# Side-chain changes in a minibinder against a Methylophaga STAS domain-containing protein

The target was a STAS domain-containing protein from Methylophaga.

Target sequence: MNVTINDIEFGESLSIAQVGKLYGQLLTSIADEKAINLDLSQIERVDTAAIQLLYSFQRDAAAQGLVIIWSNPSKVFCDAVDILDVPAFYRAL

Starting binder sequence: PSEEQRREIARVLREMQEEFERKTKDKYDRLEETQDPEEARRLEAELVGEFDEHRAEPIAYLREARQ

In silico complex, binder last:
């Protein structure tokens, strides 16, 4: 069985709006049985609320069996996750 | 599930997400425009709450549709 991957790029800013749009893509990827690749390499600014939502969404997706690949997270993204003390993100990474 | 069933599930999920996006558009627009940190924090909290409330419907649908 061939695994189709949906590549999703975040720009320089990780915002609530971008994470909200991602949630829709996660839902349809679950229905299509596709994996998702999140390209986190360009992130230079993060909103705290956006990170919290992203964490919640990855929990929902994992419970539904969605495969998420977390690619090349930027230092800014990693630092923000560390400051918020959300250890589950490190297991996903 | 058949390819037709998967497409129908995806269509229903897209409609649910589009309805939610319409419901929250004014808050997203205001959050993007505001320069008041107190208002921004309030709008962010409201949007998080709306996502938490909204998530139950698509998840319940998926559980039933994919059983």
């Amino acid at each position: 069985m061939n695994v189709t991957i949906n590549d999703i790029e975040f720009g320089e800013s990780l915002s609530i709006a971008q994470v909200g749009k991602l949630y829709g893509q996660l839902l349809t990827s679950i229905a299509d049985e596709k994996a998702i690749n999140l390209d986190l390499s360009q992130i230079e600014r993060v909103d705290t609320a956006a990170i919290q939502l992203l964490y919640s969404f990855q929990r929902d997706a994992a419970a539904q069996g969605l495969v998420i690949i977390w690619s090349n997270p930027s230092k800014v993204f990693c630092d923000a996750v560390d400051i918020l003390d959300v250890p589950a993100f490190y297991r996903a990474l | 599930p058949s390819e037709e069933q998967r497409r129908e599930i995806a269509r229903v999920l897209r409609e649910m997400q589009e309805e939610f996006e319409r419901k929250t558009k004014d808050k997203y627009d205001r959050l993007e425009e505001t320069q008041d940190p107190e208002e921004a924090r309030r709008l962010e909290a409201e949007l998080v709450g709306e996502f938490d409330e909204h998530r139950a419907e698509p998840i319940a649908y998926l559980r039933e549709a994919r059983q």

All structures and effects on binding described here were predicted by a model, and none was measured in the laboratory.

## F to Y at position 51

Changing F to Y at position 51, in the binder's second helix, left predicted affinity about the same. Either ring lay against target G20, L53 and F57, although binder V48 lost its contact with target L53. The added hydroxyl apparently found nothing useful to do, and the starting design remained the template.

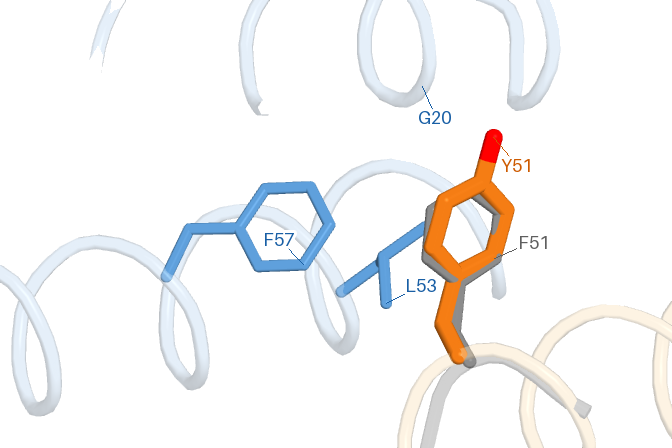
F to Y at position 51, with the old side chain gray, the new one orange, and target G20, L53 and F57 blue. The close-ups each come from a single predicted structure, whose polar contacts are dashed; a bond that most other predictions lack is treated as absent in the text.

## E to A at position 4, L to F at 13, F to L at 51

The mutant with E to A at position 4, L to F at 13 and F to L at 51 was a better predicted binder and became the template. In the first helix, F13 kept target L27 and also reached I30, while position 4 stayed out of the interface. L51 held on to target L53 but exchanged G20 and F57 for V19 and Y23. Binder Y28 also gained a hydrogen bond to the target's I16 backbone. The hydrophobic surfaces may have fitted better, but no single change could be credited.

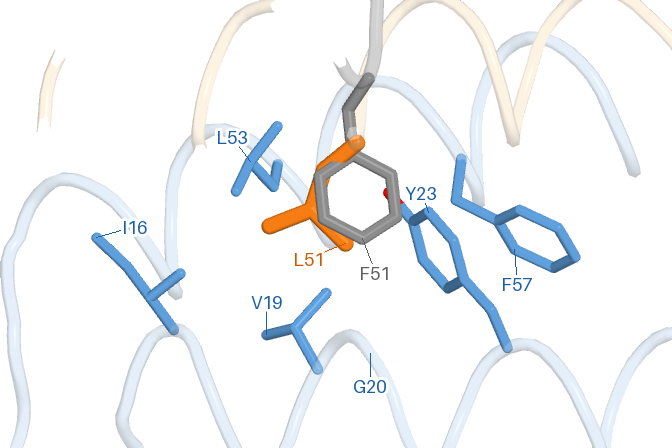
F to L at position 51, among target V19, G20, Y23, L53 and F57.

## F to P at positions 13 and 20, R to W at 66

Combining F to P at positions 13 and 20 with R to W at 66 was predicted to weaken binding greatly. The binder could no longer be placed reliably. In the template, F13 had covered target L27 and I30, F20 had grazed target G20, and R66 had hydrogen-bonded to target Q64. Proline lacks the amide hydrogen that a helix needs, so two of them probably disrupted the first helix.

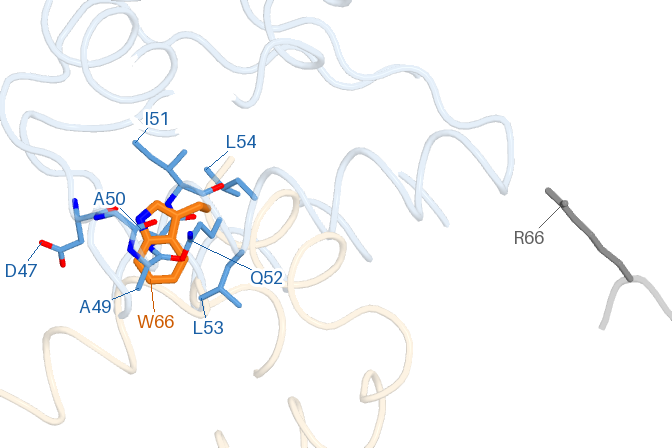
R to W at position 66, with the mutant overlaid on the template's pose and target residues D47 through L54 drawn.

## F to G at position 13, D to L at 52

With F to G at position 13 and D to L at 52, the mutant badly underperformed in silico. No trustworthy binding mode emerged. Glycine removed the side chain that met target L27 and I30, and it also tends to destabilize helices. That seemed the likelier cause, since binder D52 had only brushed target L53, but the changes were not separated.

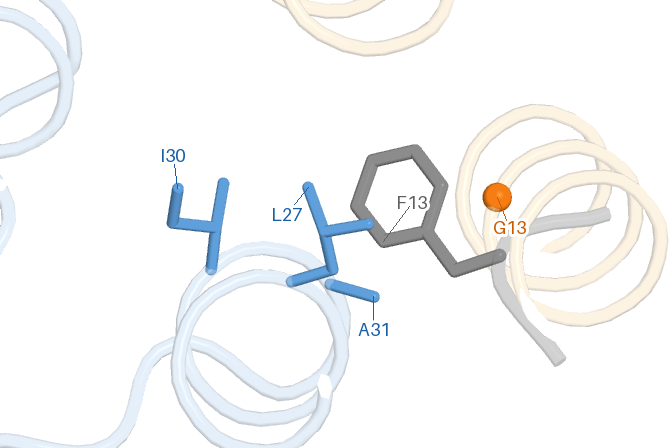
F to G at position 13, beside target L27, I30 and A31.

## Q to R at position 17, H to L at 54

Predicted affinity was far lower after changing Q to R at position 17 and H to L at 54, and the binder's placement became uncertain. Q17 had hydrogen-bonded to the target backbone at G20 and G24, while H54, on the second helix, had rested on target Y23. Glycines leave a helix backbone accessible, and a neutral amide may have suited that surface better than a long, charged arginine. Losing the histidine ring could also have mattered.

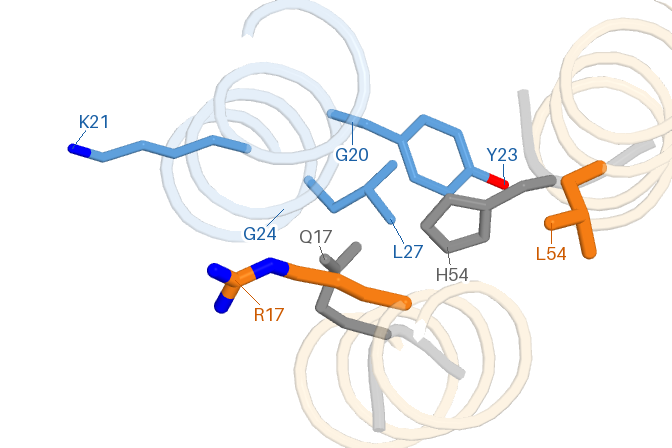
Q to R at position 17 and H to L at 54, near target G20, Y23 and G24.

## F to V at position 13, I to M at 59

Together, F to V at position 13 and I to M at 59 were predicted to strengthen binding, and both were carried forward. V13 touched target L27 and T28, giving up I30. From the second helix, M59 kept target D60 and Q64 and added Y23 and I30. The longer, flexible methionine plausibly took over surface that the phenylalanine had vacated, so the two changes may have been complementary.

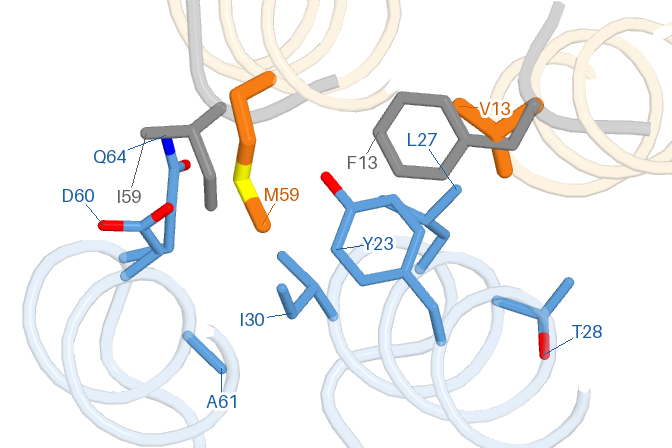
I to M at position 59 and F to V at 13, with target Y23, L27, T28, I30, D60 and Q64.

## E to L at position 44, R to N at 55

Changing E to L at position 44 and R to N at 55, both in the second helix, was expected to hurt severely. The model found no convincing arrangement for the complex. R55 had lain along target Y23 and F57 and formed a salt bridge with target D60, a double role beyond a short, neutral asparagine. That loss may have outweighed any relief from removing the charge of E44 near target D47.

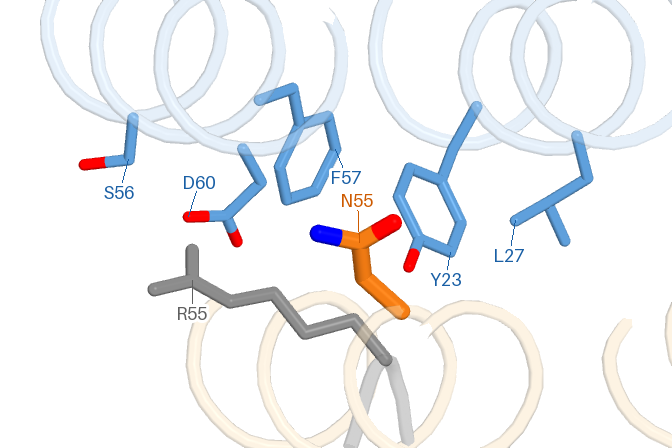
R to N at position 55, overlaid on the template's pose, with target Y23, F57 and D60.

## A to E at position 10, R to A at 66

A to E at position 10 with R to A at 66 gave a poorer predicted binder. In the first helix, E10 made fuller contact with target T28 and A31 but brought a negative charge close to target D32. Near the binder's C terminus, A66 lost the arginine's hydrogen bonds to target Q64 and its contact with target I30. Either repulsion or the missing bonds could have been responsible.

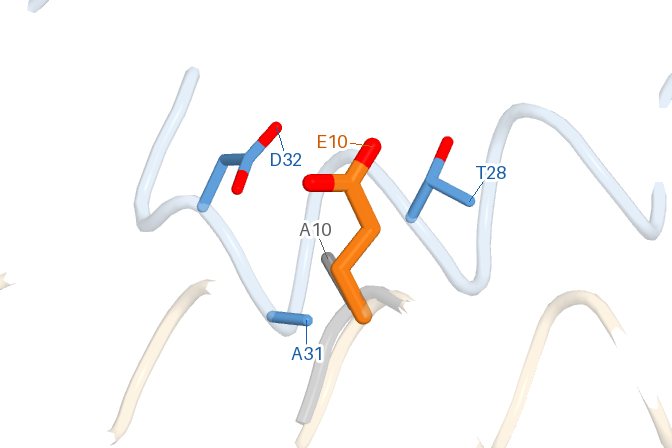
A to E at position 10, facing target T28, A31 and D32.

## P to R at position 1, L to W at 62, R to S at 63

The mutant carrying P to R at position 1, L to W at 62 and R to S at 63 had much lower predicted affinity and no dependable docking. Binder P1 and R63 had been marginal contacts, whereas L62, late in the second helix, had sat against target L27, I30 and A31. Tryptophan may have been too bulky for that patch.

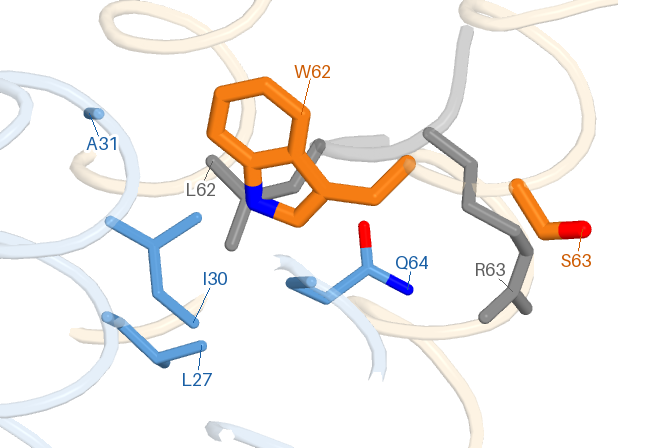
L to W at position 62 and R to S at 63, with target L27, I30, A31 and Q64.

## P to A at position 1

On its own, P to A at position 1 made no appreciable difference to predicted binding and was not kept. The N-terminal proline had only skimmed target E33, and alanine made no lasting contact, so there was apparently little to lose.

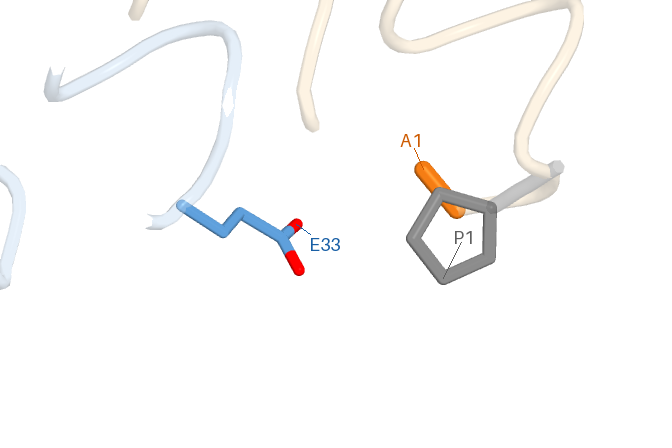
P to A at position 1, shown with target E33.

## P to I at position 58, L to F at 62

Pairing P to I at position 58 with L to F at 62, a helical turn apart, was predicted to weaken binding. I58 touched target L27 just as proline had. F62 retained target I30 and A31 but lost L27, and binder M59 slipped off target Y23. The larger ring may have disturbed the neighboring packing, although it was not tested alone.

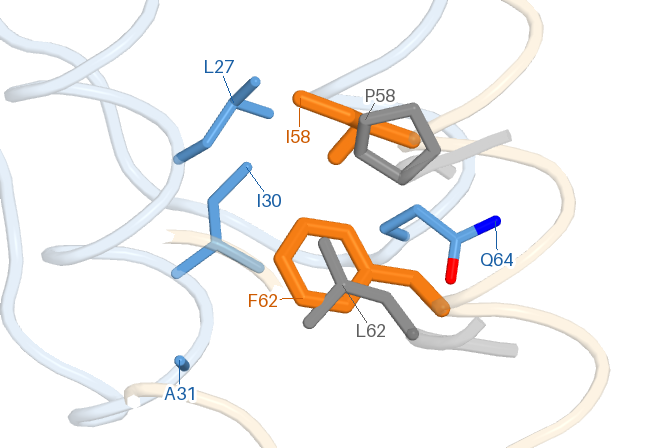
L to F at position 62 and P to I at 58, near target L27, I30 and A31.

## L to S at position 62

The single change of L to S at position 62 produced a far poorer predicted binder. Where leucine had covered target L27, I30 and A31, serine scarcely reached target I30 and Q64. Binder I9 also lost target A31, and binder R66 lost a hydrogen bond to target Q64. A small polar side chain presumably left this hydrophobic patch poorly covered.

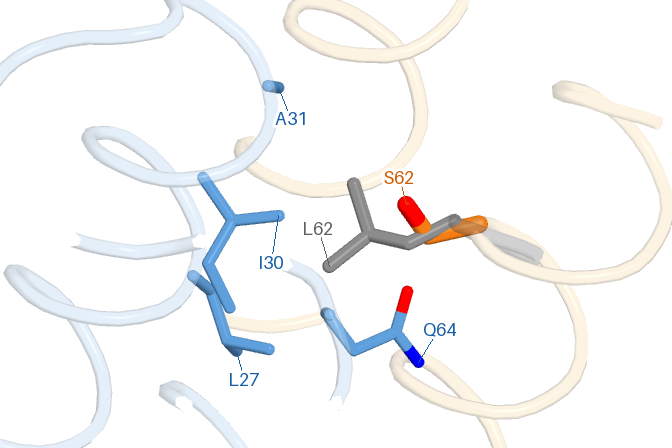
L to S at position 62, opposite target L27, I30, A31 and Q64.

## Y to F at position 28

With Y to F at position 28, in the first helix, the mutant outperformed the template in silico and replaced it. The ring still lay on target I16 and A17, while binder L31 and L47 gained contact with target I16 and binder E44 lost it. The earlier hydrogen bond from Y28 had already disappeared, so removing the hydroxyl probably cost little and allowed a more hydrophobic cluster.

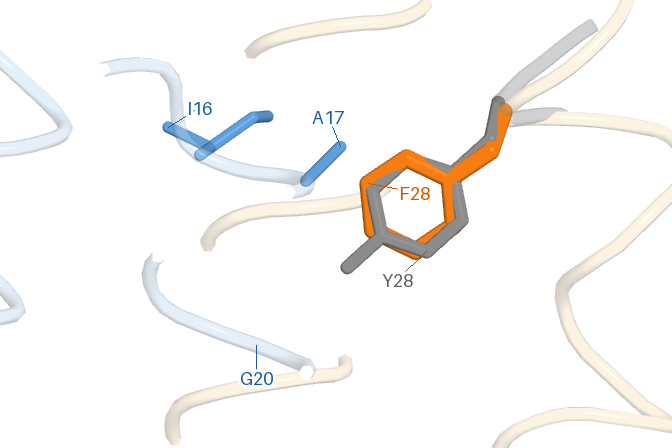
Y to F at position 28, beside target I16, A17 and G20.

## R to H at position 6, P to F at 58

Changing R to H at position 6 and P to F at 58 was expected to help, and this mutant became the template. H6 gave up the arginine's contact with target E33. F58 kept target L27 and extended to A31, while binder V13 moved from target L27 and T28 onto A31. Replacing proline may have both steadied the second helix and buried more surface, though the contribution of H6 remained unknown.

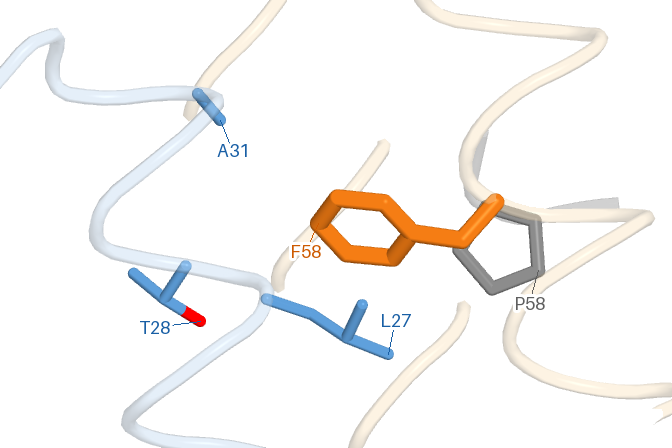
P to F at position 58, with target L27, T28 and A31.

## H to R at position 6, K to A at 25, F to Y at 28

Predicted affinity fell sharply with H to R at position 6, K to A at 25 and F to Y at 28, all in the first helix. R6 regained target E33, and position 25 had no stable contact either way. Residue 28 shifted from target A17 and G20 to I16 and A17, while binder L31 lost target A17 and binder F58 lost target A31. The direction agreed with the earlier preference for F28, but the contacts did not readily explain the size of the drop.

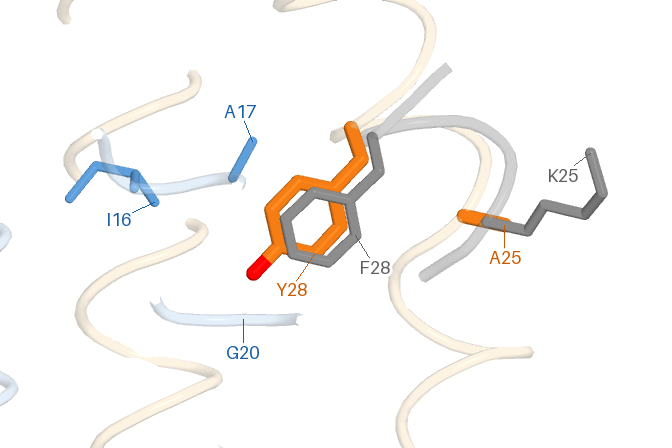
F to Y at position 28 and K to A at 25, with target I16, A17 and G20.

## V to F at position 13

Changing V to F at position 13 was predicted to weaken binding greatly. F13 met target L27 instead of A31, and contacts were lost as far away as target I16 and A17. Phenylalanine here had belonged to an improved mutant when position 58 was proline. With binder F58 now on target L27, a second ring may have crowded the patch.

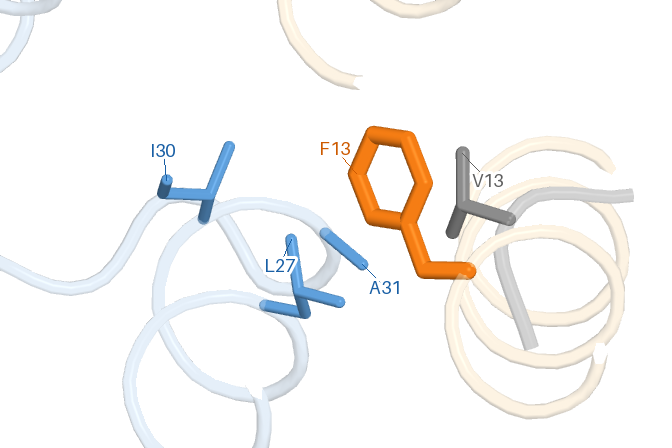
V to F at position 13, near target L27, I30 and A31.

## The final design

The best design was the template that introduced H6 and F58, which also carried A4, V13, F28, L51 and M59. It was a far better predicted binder than the starting design, with a confidently modelled interface.

Final binder sequence: PSEAQHREIARVVREMQEEFERKTKDKFDRLEETQDPEEARRLEAELVGELDEHRAEFMAYLREARQ

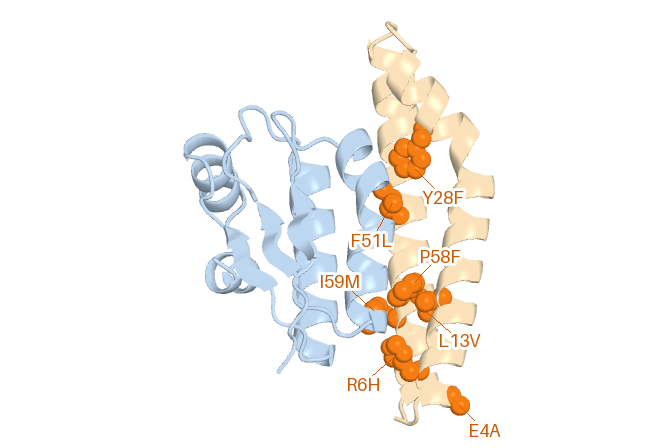
The final complex, with the target pale blue, the binder pale orange and side chains that differ from the start as orange spheres.

## What this target wants from a binder

The predictions favored well-fitted hydrophobic cover over target L27, I30 and A31, supplied by binder V13, F58, M59 and L62. The clearest evidence was for leucine over serine at 62 and, with F58 present, valine over phenylalanine at 13. Near target I16 and A17, they preferred phenylalanine to tyrosine at binder position 28, while binder L51 covered target G20, Y23 and L53.

The favored designs also kept binder Q17 against target G24, R55 paired with target D60, and R66 hydrogen-bonded to target Q64, although these residues were only changed alongside others. The predictions argued against new prolines or glycine in the first helix and, more tentatively, against aromatic bulk at binder position 62 or an acidic side chain facing target D32.